The target was the FAD assembly factor SdhE: MIASKAVSCGLDIRRRRIFFRAWHRGIREMDLIFGRYANTHIARLDSKQLDELEYIMSFEDRDLLSWIIGEVKTPNNVDTPIFRDILAYRAGFYLINDRIL

The starting nanobody, numbered sequentially along its chain, was: DVQLVESGGGLVQPGGSLRLSCAASGFSFQYYRMGWFRQAPGKEREFIGAIDPPGDRTYYADSEQGRFTISRDNSKNTLYLQMNSLRPEDTAVYYCAKSAEPSYDARDEDDFDYWGQGTLVTVSS

Structure prediction before any mutation:
Amino acid sequence: MIASKAVSCGLDIRRRRIFFRAWHRGIREMDLIFGRYANTHIARLDSKQLDELEYIMSFEDRDLLSWIIGEVKTPNNVDTPIFRDILAYRAGFYLINDRIL
Amino acid sequence: DVQLVESGGGLVQPGGSLRLSCAASGFSFQYYRMGWFRQAPGKEREFIGAIDPPGDRTYYADSEQGRFTISRDNSKNTLYLQMNSLRPEDTAVYYCAKSAEPSYDARDEDDFDYWGQGTLVTVSS
Repeated sequence: MIASKAVSCGLDIRRRRIFFRAWHRGIREMDLIFGRYANTHIARLDSKQLDELEYIMSFEDRDLLSWIIGEVKTPNNVDTPIFRDILAYRAGFYLINDRIL
Repeated sequence: DVQLVESGGGLVQPGGSLRLSCAASGFSFQYYRMGWFRQAPGKEREFIGAIDPPGDRTYYADSEQGRFTISRDNSKNTLYLQMNSLRPEDTAVYYCAKSAEPSYDARDEDDFDYWGQGTLVTVSS
């Protein structure tokens, strides 16, 4: 797990805070899910998308993971465009190395 | 720009009811915890209660006696305070407030960081 200083360079304070939190969830898989998404997207999200991303990131990791892997149905208030983007982005990283069960 | 505009204040007789509204703009209302505060003349600003972003849960100050109800309509970006059985000691300027960060977790430690200009409620016979 590596947070890239080059990705965070030039980001405003809000985006840097979100980027840091994305890489420091405390569970390796969750760091990778949110961190990799942030690496690619954080600079280009607008203010409304940052609000939504912070909201999604405010849920506990156990709940988020259970929704992300499909063990539990995603609640309507979590099933948002940013949440779906995170799911799609993760799928691109894991389809090559991990089989979908 | 964040804006919170309270309305619905006015003069009401003791025992009456009043519904306050707070129109929100400039932020993604649906992802923020919202609250109501009031400030009577010569007193410190007092927390009334808060409501989580989906509107499913409300939390009221320990001093609240069940006369006030907080609700929200995320499709209209509006927060409400229904006040019943009003008393002269409810006379105050009432403020709508926004939490500092988007968060589903309604931890008691979240600070509100923005208040509207308030609406005056006067309870007098």

All structures and outcomes here came from computed predictions, and no affinity was measured.

The first design combined Tyr32→His in the nanobody's CDR1 with Pro54→Tyr in CDR2. Tyr32 had packed against the target's Asp51 and hydrogen-bonded to it, while Pro54 had rested on the target's Asn77. Predicted binding was greatly reduced, so the starting sequence remained the reference, the best design so far. No reliable pose emerged. Perhaps the shorter histidine missed the aspartate, or tyrosine was too bulky for the proline's place.

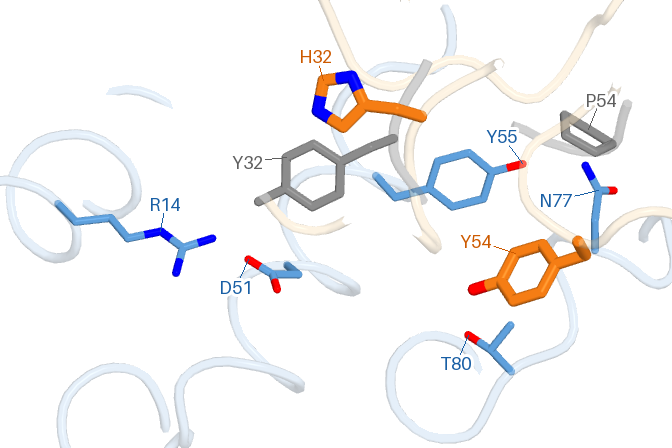
Pro54→Tyr and Tyr32→His are shown with old side chains in gray, new ones in orange, and target residues, including Asp51 and Asn77, in blue. Each close-up shows one of several predicted models, with close polar atoms joined by dashes; the description keeps to bonds found in a majority of the models.

Next came Tyr31→Leu with Glu101→Gly in CDR3. Tyr31 had lain against the target's Asp51, Glu52 and Tyr55, hydrogen-bonding to Glu52, and Glu101 had formed salt bridges with the target's Arg17 and Arg21. This pair sharply reduced predicted binding and left the nanobody's placement uncertain. It had given up both an aromatic face and a complementary charge, and either loss could have mattered.

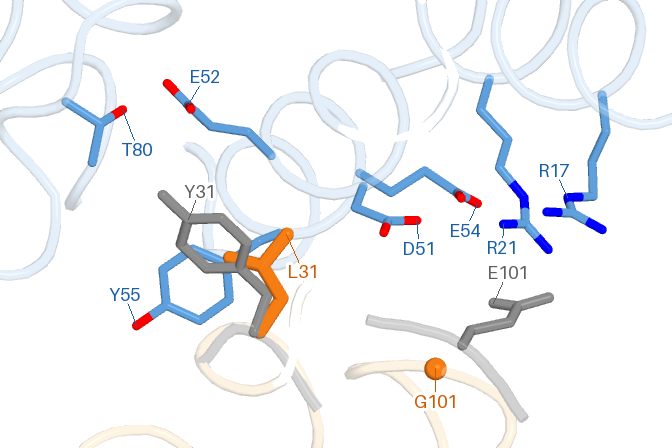
Tyr31→Leu and Glu101→Gly are overlaid on the reference pose near target Arg17, Arg21, Glu52 and Tyr55.

The third design carried Ser103→Leu and Tyr104→Phe in CDR3. Ser103 had only grazed the target's Tyr55 and Ser58. Tyr104 had packed against the target's Tyr55 and Phe59, its backbone hydrogen-bonded to Ser58. Predicted binding was much reduced, with no dependable complex to inspect. Since phenylalanine kept the ring, crowding by leucine was plausible, although the missing hydroxyls could also have been responsible.

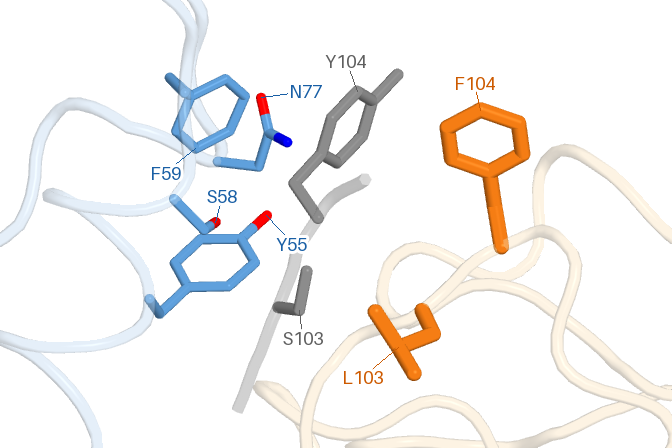
Tyr104→Phe and Ser103→Leu are superimposed on the reference pose beside target Tyr55, Ser58 and Phe59.

Ser28→Arg was then paired with Tyr104→Pro. Ser28, in CDR1, had touched the target's Asp51 and hydrogen-bonded to it through side chain and backbone, while Tyr104 had met the target's Tyr55, Ser58 and Phe59. Here predicted binding was strongly reduced, and the new contacts could not be assigned. Proline may have distorted CDR3 while removing its aromatic contact, or arginine may have been too large, despite a charge suited to aspartate.

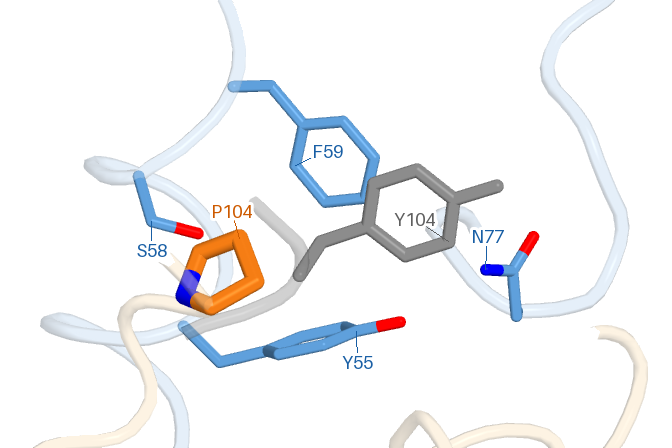
Tyr104→Pro is placed on the reference pose near target Tyr55, Ser58 and Phe59.

With Tyr31→Arg and Glu101→Trp, the next design replaced the ring beside the target's Glu52 and Tyr55 and the acid facing its Arg17 and Arg21. The result was a large reduction in predicted binding, without a settled pose. Tryptophan could not form the salt bridges, and any attraction between the new arginine and the target's acids apparently failed to compensate.

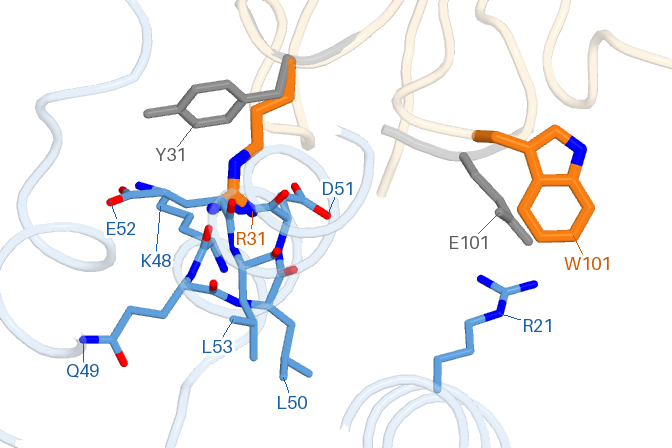
Glu101→Trp and Tyr31→Arg are overlaid on the reference pose near target Arg21, Asp51 and Glu52.

Tyr31→Val and Tyr32→Lys changed the neighboring tyrosines that had both leaned on the target's Asp51. Predicted binding was again greatly reduced, and no convincing arrangement appeared. A short valine and a flexible lysine probably offered the target's helix a poorer surface than the broad rings had.

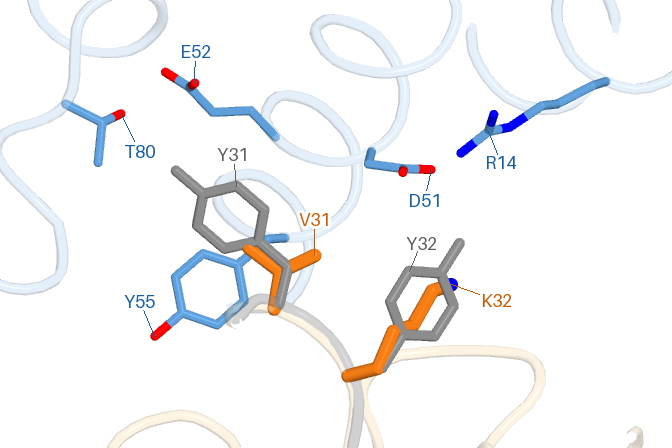
Tyr31→Val and Tyr32→Lys are set on the reference pose beside target Asp51, Glu52 and Tyr55.

The seventh design introduced Ser28→Ala and Tyr104→His. The serine had hydrogen-bonded to the target's Asp51, and the tyrosine had lain against its Tyr55 and Phe59. Predicted binding was greatly improved, and both mutations were carried forward in a new reference.

Ala28 kept the packing and backbone hydrogen bond with Asp51 and also touched the target's Lys48. His104 preserved the tyrosine's contacts, added packing against the target's Ser58, and hydrogen-bonded through its side chain to that serine's backbone. Meanwhile, the nanobody's Tyr31 lost its hydrogen bond to the target's Glu52. The smaller side chains may have allowed a closer fit, but neither mutation could be credited alone.

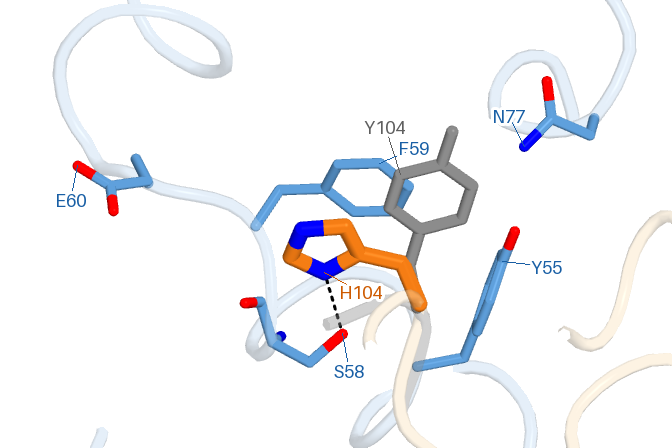
Tyr104→His is shown with target Tyr55, Ser58 and Phe59.

Onto this reference went Tyr31→His and Tyr32→Asp. Tyr31 now contacted the target's Asp51, Glu52, Tyr55 and Thr80, while Tyr32 still hydrogen-bonded to Asp51. The mutations sharply reduced predicted binding and gave no trustworthy pose. Putting an acid beside the target's aspartate likely caused repulsion, and the smaller ring at position 31 may have packed less well.

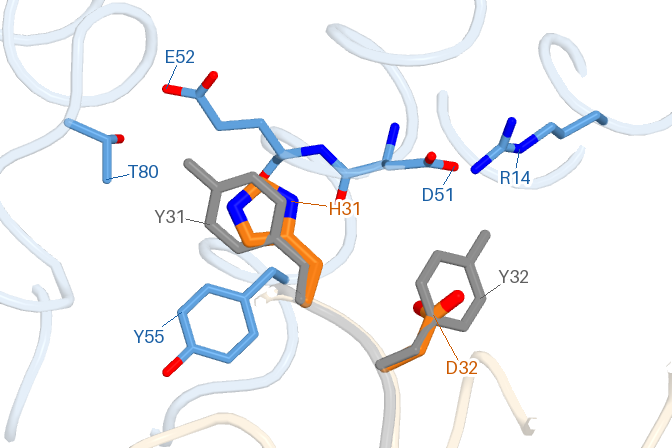
Tyr31→His and Tyr32→Asp are overlaid on the reference pose near target Asp51, Glu52, Tyr55 and Thr80.

Pro102→Lys and His104→Ile followed. Pro102 had nestled against the target's Asp51, Glu54 and Tyr55, and His104 against its Tyr55, Ser58 and Phe59. Predicted binding was heavily reduced, leaving the interface undefined. Losing proline may have loosened CDR3, while isoleucine offered neither a flat ring nor a polar group.

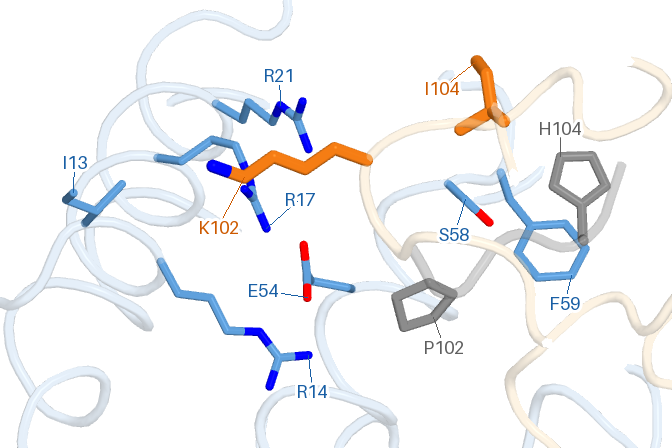
His104→Ile and Pro102→Lys are superimposed on the reference pose near target Glu54, Ser58 and Phe59.

The tenth design joined Pro53→Leu to Glu101→Met. Pro53, in CDR2, had touched the target's Tyr55, and Glu101 had faced its arginines, though close to the like charge of its Glu54. Predicted binding was much reduced, and the docking was uncertain. Any relief from repulsion seemed outweighed by the lost charge pairing, the altered CDR2, or both.

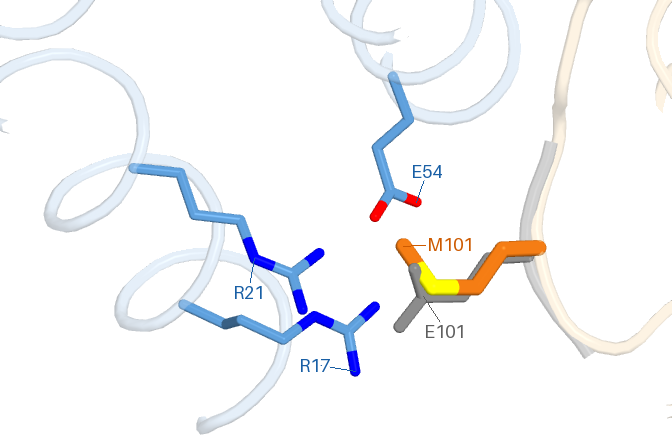
Glu101→Met is shown with target Arg17, Arg21 and Glu54.

Pro54→Phe and Pro102→His replaced the proline on the target's Asn77 and the proline against its Asp51, Glu54 and Tyr55. A large reduction in predicted binding followed, with no clear binding geometry. These sites may have needed compact residues that restrained the loops, which aromatic side chains would not do in the same way.

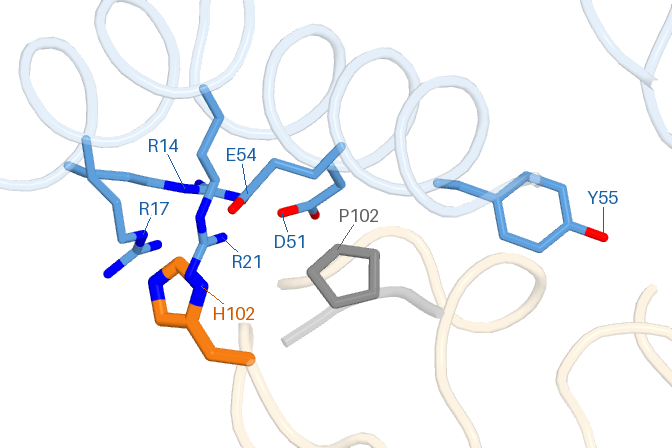
Pro102→His is placed on the reference pose beside target Asp51, Glu54 and Tyr55.

Another design used Tyr32→Leu and Pro102→Asn, at positions that had both contacted the target's Asp51. It strongly reduced predicted binding and yielded no reliable contacts. Leucine could not supply the tyrosine's hydrogen bond, and asparagine lacked proline's rigidity, so either could have weakened the modelled hold on this helix.

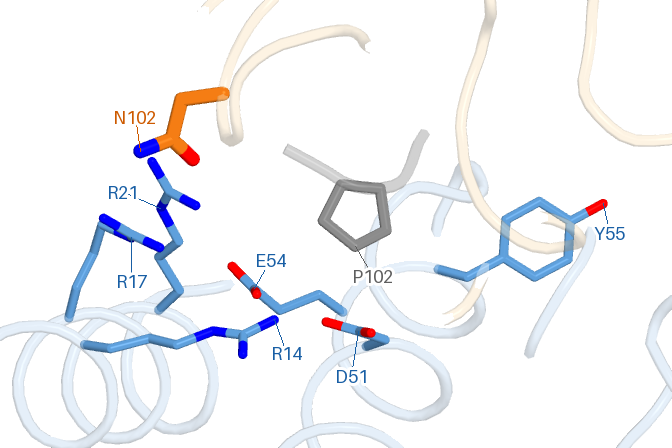
Pro102→Asn is overlaid on the reference pose near target Asp51, Glu54 and Tyr55.

Tyr31→Arg then appeared alongside Ser103→Ile. The tyrosine had covered the target's Asp51, Glu52, Tyr55 and Thr80, whereas the serine had just brushed its Tyr55 and Ser58. Predicted binding was greatly reduced, and the nanobody found no definite position. Arginine may have been a poor substitute for the ring, although the added bulk at 103 could also have contributed.

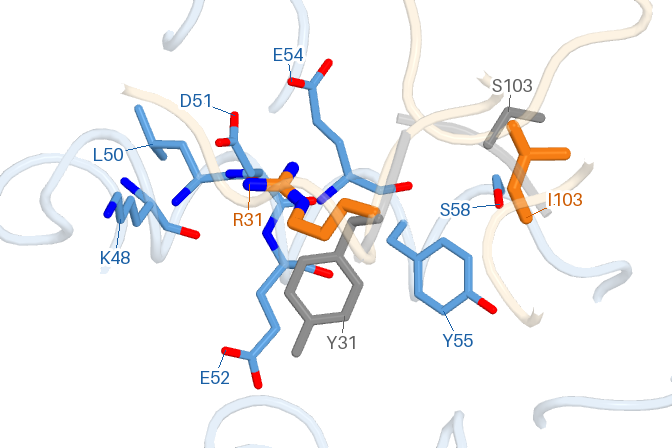
Tyr31→Arg and Ser103→Ile are set on the reference pose near target Asp51, Glu52, Tyr55 and Ser58.

Tyr31→Val and Ser103→His altered the same residues, one packed against the target's Tyr55 and the other skimming it. Once more, predicted binding was sharply reduced without a credible pose. This fitted a need for a large ring at 31, a small residue at 103, or both.

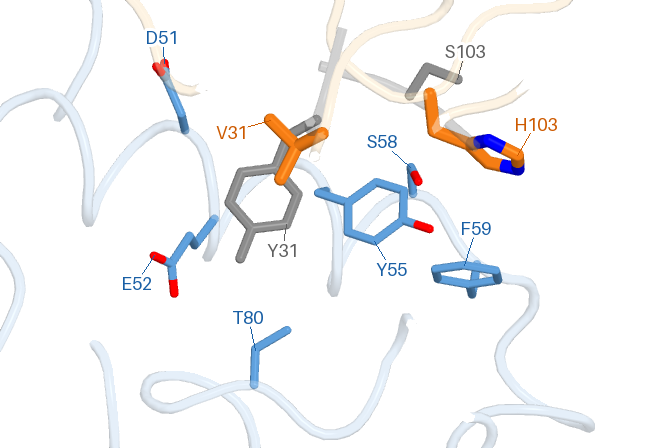
Tyr31→Val and Ser103→His are shown near target Glu52, Tyr55, Ser58 and Thr80.

The next pair was Phe27→Leu and Pro102→Lys. Phe27 had made only glancing contact with the target's Lys48 and Asp51, while Pro102 had sat against its Asp51, Glu54 and Tyr55. Predicted binding was heavily reduced, and the complex was poorly defined. Every replacement of Pro102 had accompanied a loss, suggesting that its shape mattered more than a positive charge near those acids, though it was never mutated alone.

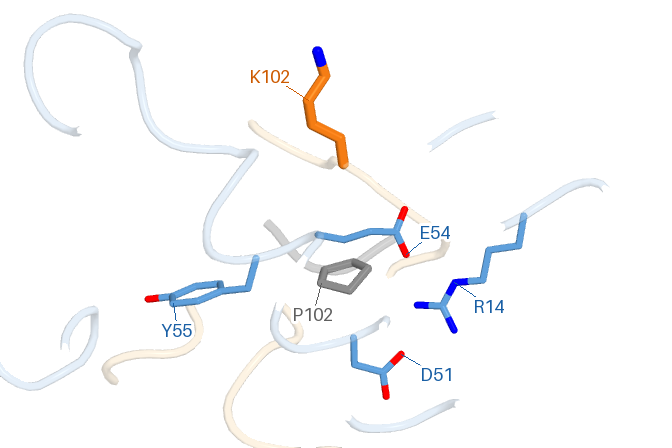
Pro102→Lys is superimposed on the reference pose beside target Asp51, Glu54 and Tyr55.

The sixteenth design combined Tyr31→Phe with Arg107→Pro. Tyr31 had rested on the target's Asp51, Glu52, Tyr55 and Thr80, and Arg107, in CDR3, had made no lasting contact. Together they greatly improved predicted binding, and this design became the reference. Phe31 touched the same residues as before, and Pro107 had no steady partner either, so the contacts did not explain the gain. Shedding a hydroxyl that no longer bonded to Glu52 may have helped, as might a stiffer CDR3.

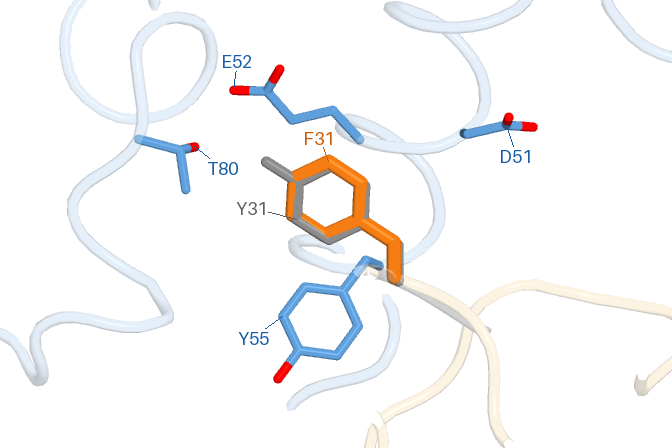
Tyr31→Phe is shown with target Asp51, Glu52, Tyr55 and Thr80.

Ala28→Ser and His104→Tyr then restored two starting residues. Ala28 had touched the target's Lys48 and Asp51, and His104 its Tyr55, Ser58 and Phe59. Against the new reference, predicted binding was much reduced. Ser28 hydrogen-bonded to Asp51 through its side chain but lost the backbone bond and the Lys48 contact. Tyr104 kept its backbone bond to Ser58 but no longer packed there, and the nanobody's Phe31 lost touch with the target's Thr80. This supported the idea that the smaller pair seated better.

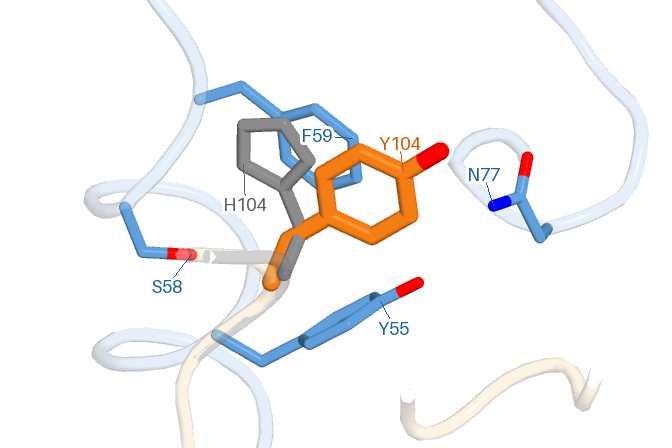
His104→Tyr is shown with target Tyr55, Ser58 and Phe59.

Phe31→Tyr came with Ser103→Ile. The phenylalanine had packed against the target's Asp51, Glu52, Tyr55 and Thr80, and the serine had lightly touched its Tyr55 and Ser58. Predicted binding was strongly reduced. Tyr31 lacked the Thr80 contact and Ile103 remained peripheral, although the nanobody's His104 gained a hydrogen bond to the target's Ser58. The restored hydroxyl or the branched isoleucine may have disturbed the fit, but their effects could not be separated.

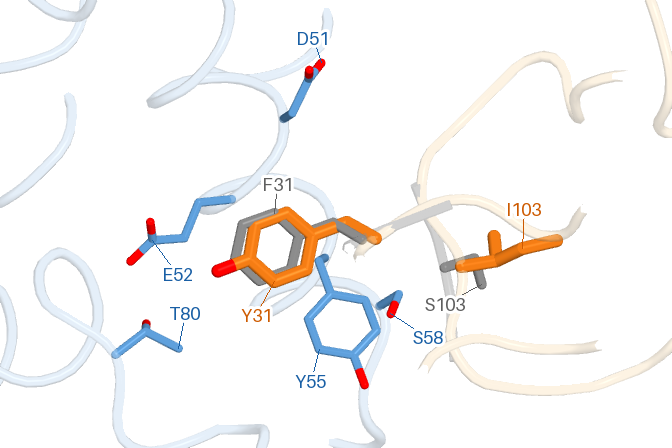
Phe31→Tyr and Ser103→Ile are shown near target Tyr55, Ser58 and Thr80.

The best design overall was therefore the sixteenth, carrying Ser28→Ala, Tyr31→Phe, Tyr104→His and Arg107→Pro. Its interface was modelled with confidence, and its predicted binding was greatly improved over the start.

Its sequence was: DVQLVESGGGLVQPGGSLRLSCAASGFAFQFYRMGWFRQAPGKEREFIGAIDPPGDRTYYADSEQGRFTISRDNSKNTLYLQMNSLRPEDTAVYYCAKSAEPSHDAPDEDDFDYWGQGTLVTVSS

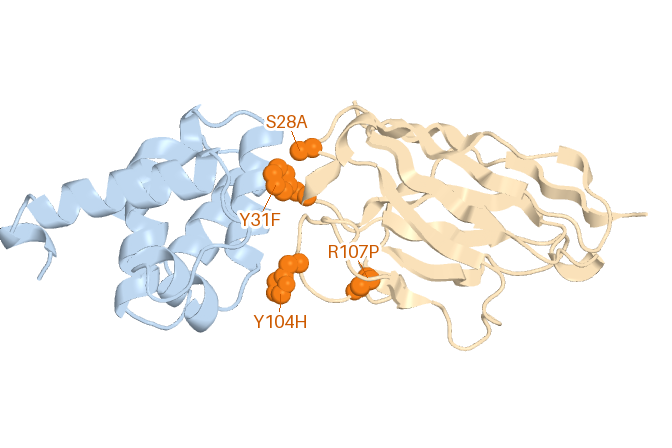
The whole final complex is shown with the target in pale blue, the nanobody in pale orange, and side chains that differ from the start as orange spheres.

What the predictions favored against SdhE was close packing along the target helix bearing Asp51 and Tyr55. In the nanobody's CDR1, that meant a small alanine at 28, a nonpolar aromatic ring at 31, and a tyrosine at 32 that hydrogen-bonded to the target's Asp51. Compact prolines at nanobody positions 53, 54 and 102 met the helix and the target's nearby Asn77. In CDR3, an acid at 101 paired with the target's Arg21, and a histidine at 104 fitted against its Tyr55, Ser58 and Phe59, while proline at 107 may have helped indirectly.

Because mutations always came in pairs, each preference remained an inference. Within that limit, the predictions favored keeping those interface prolines and the charge at 101, and avoiding bulk at 103 and aliphatic, charged or histidine replacements for the rings at 31 and 32.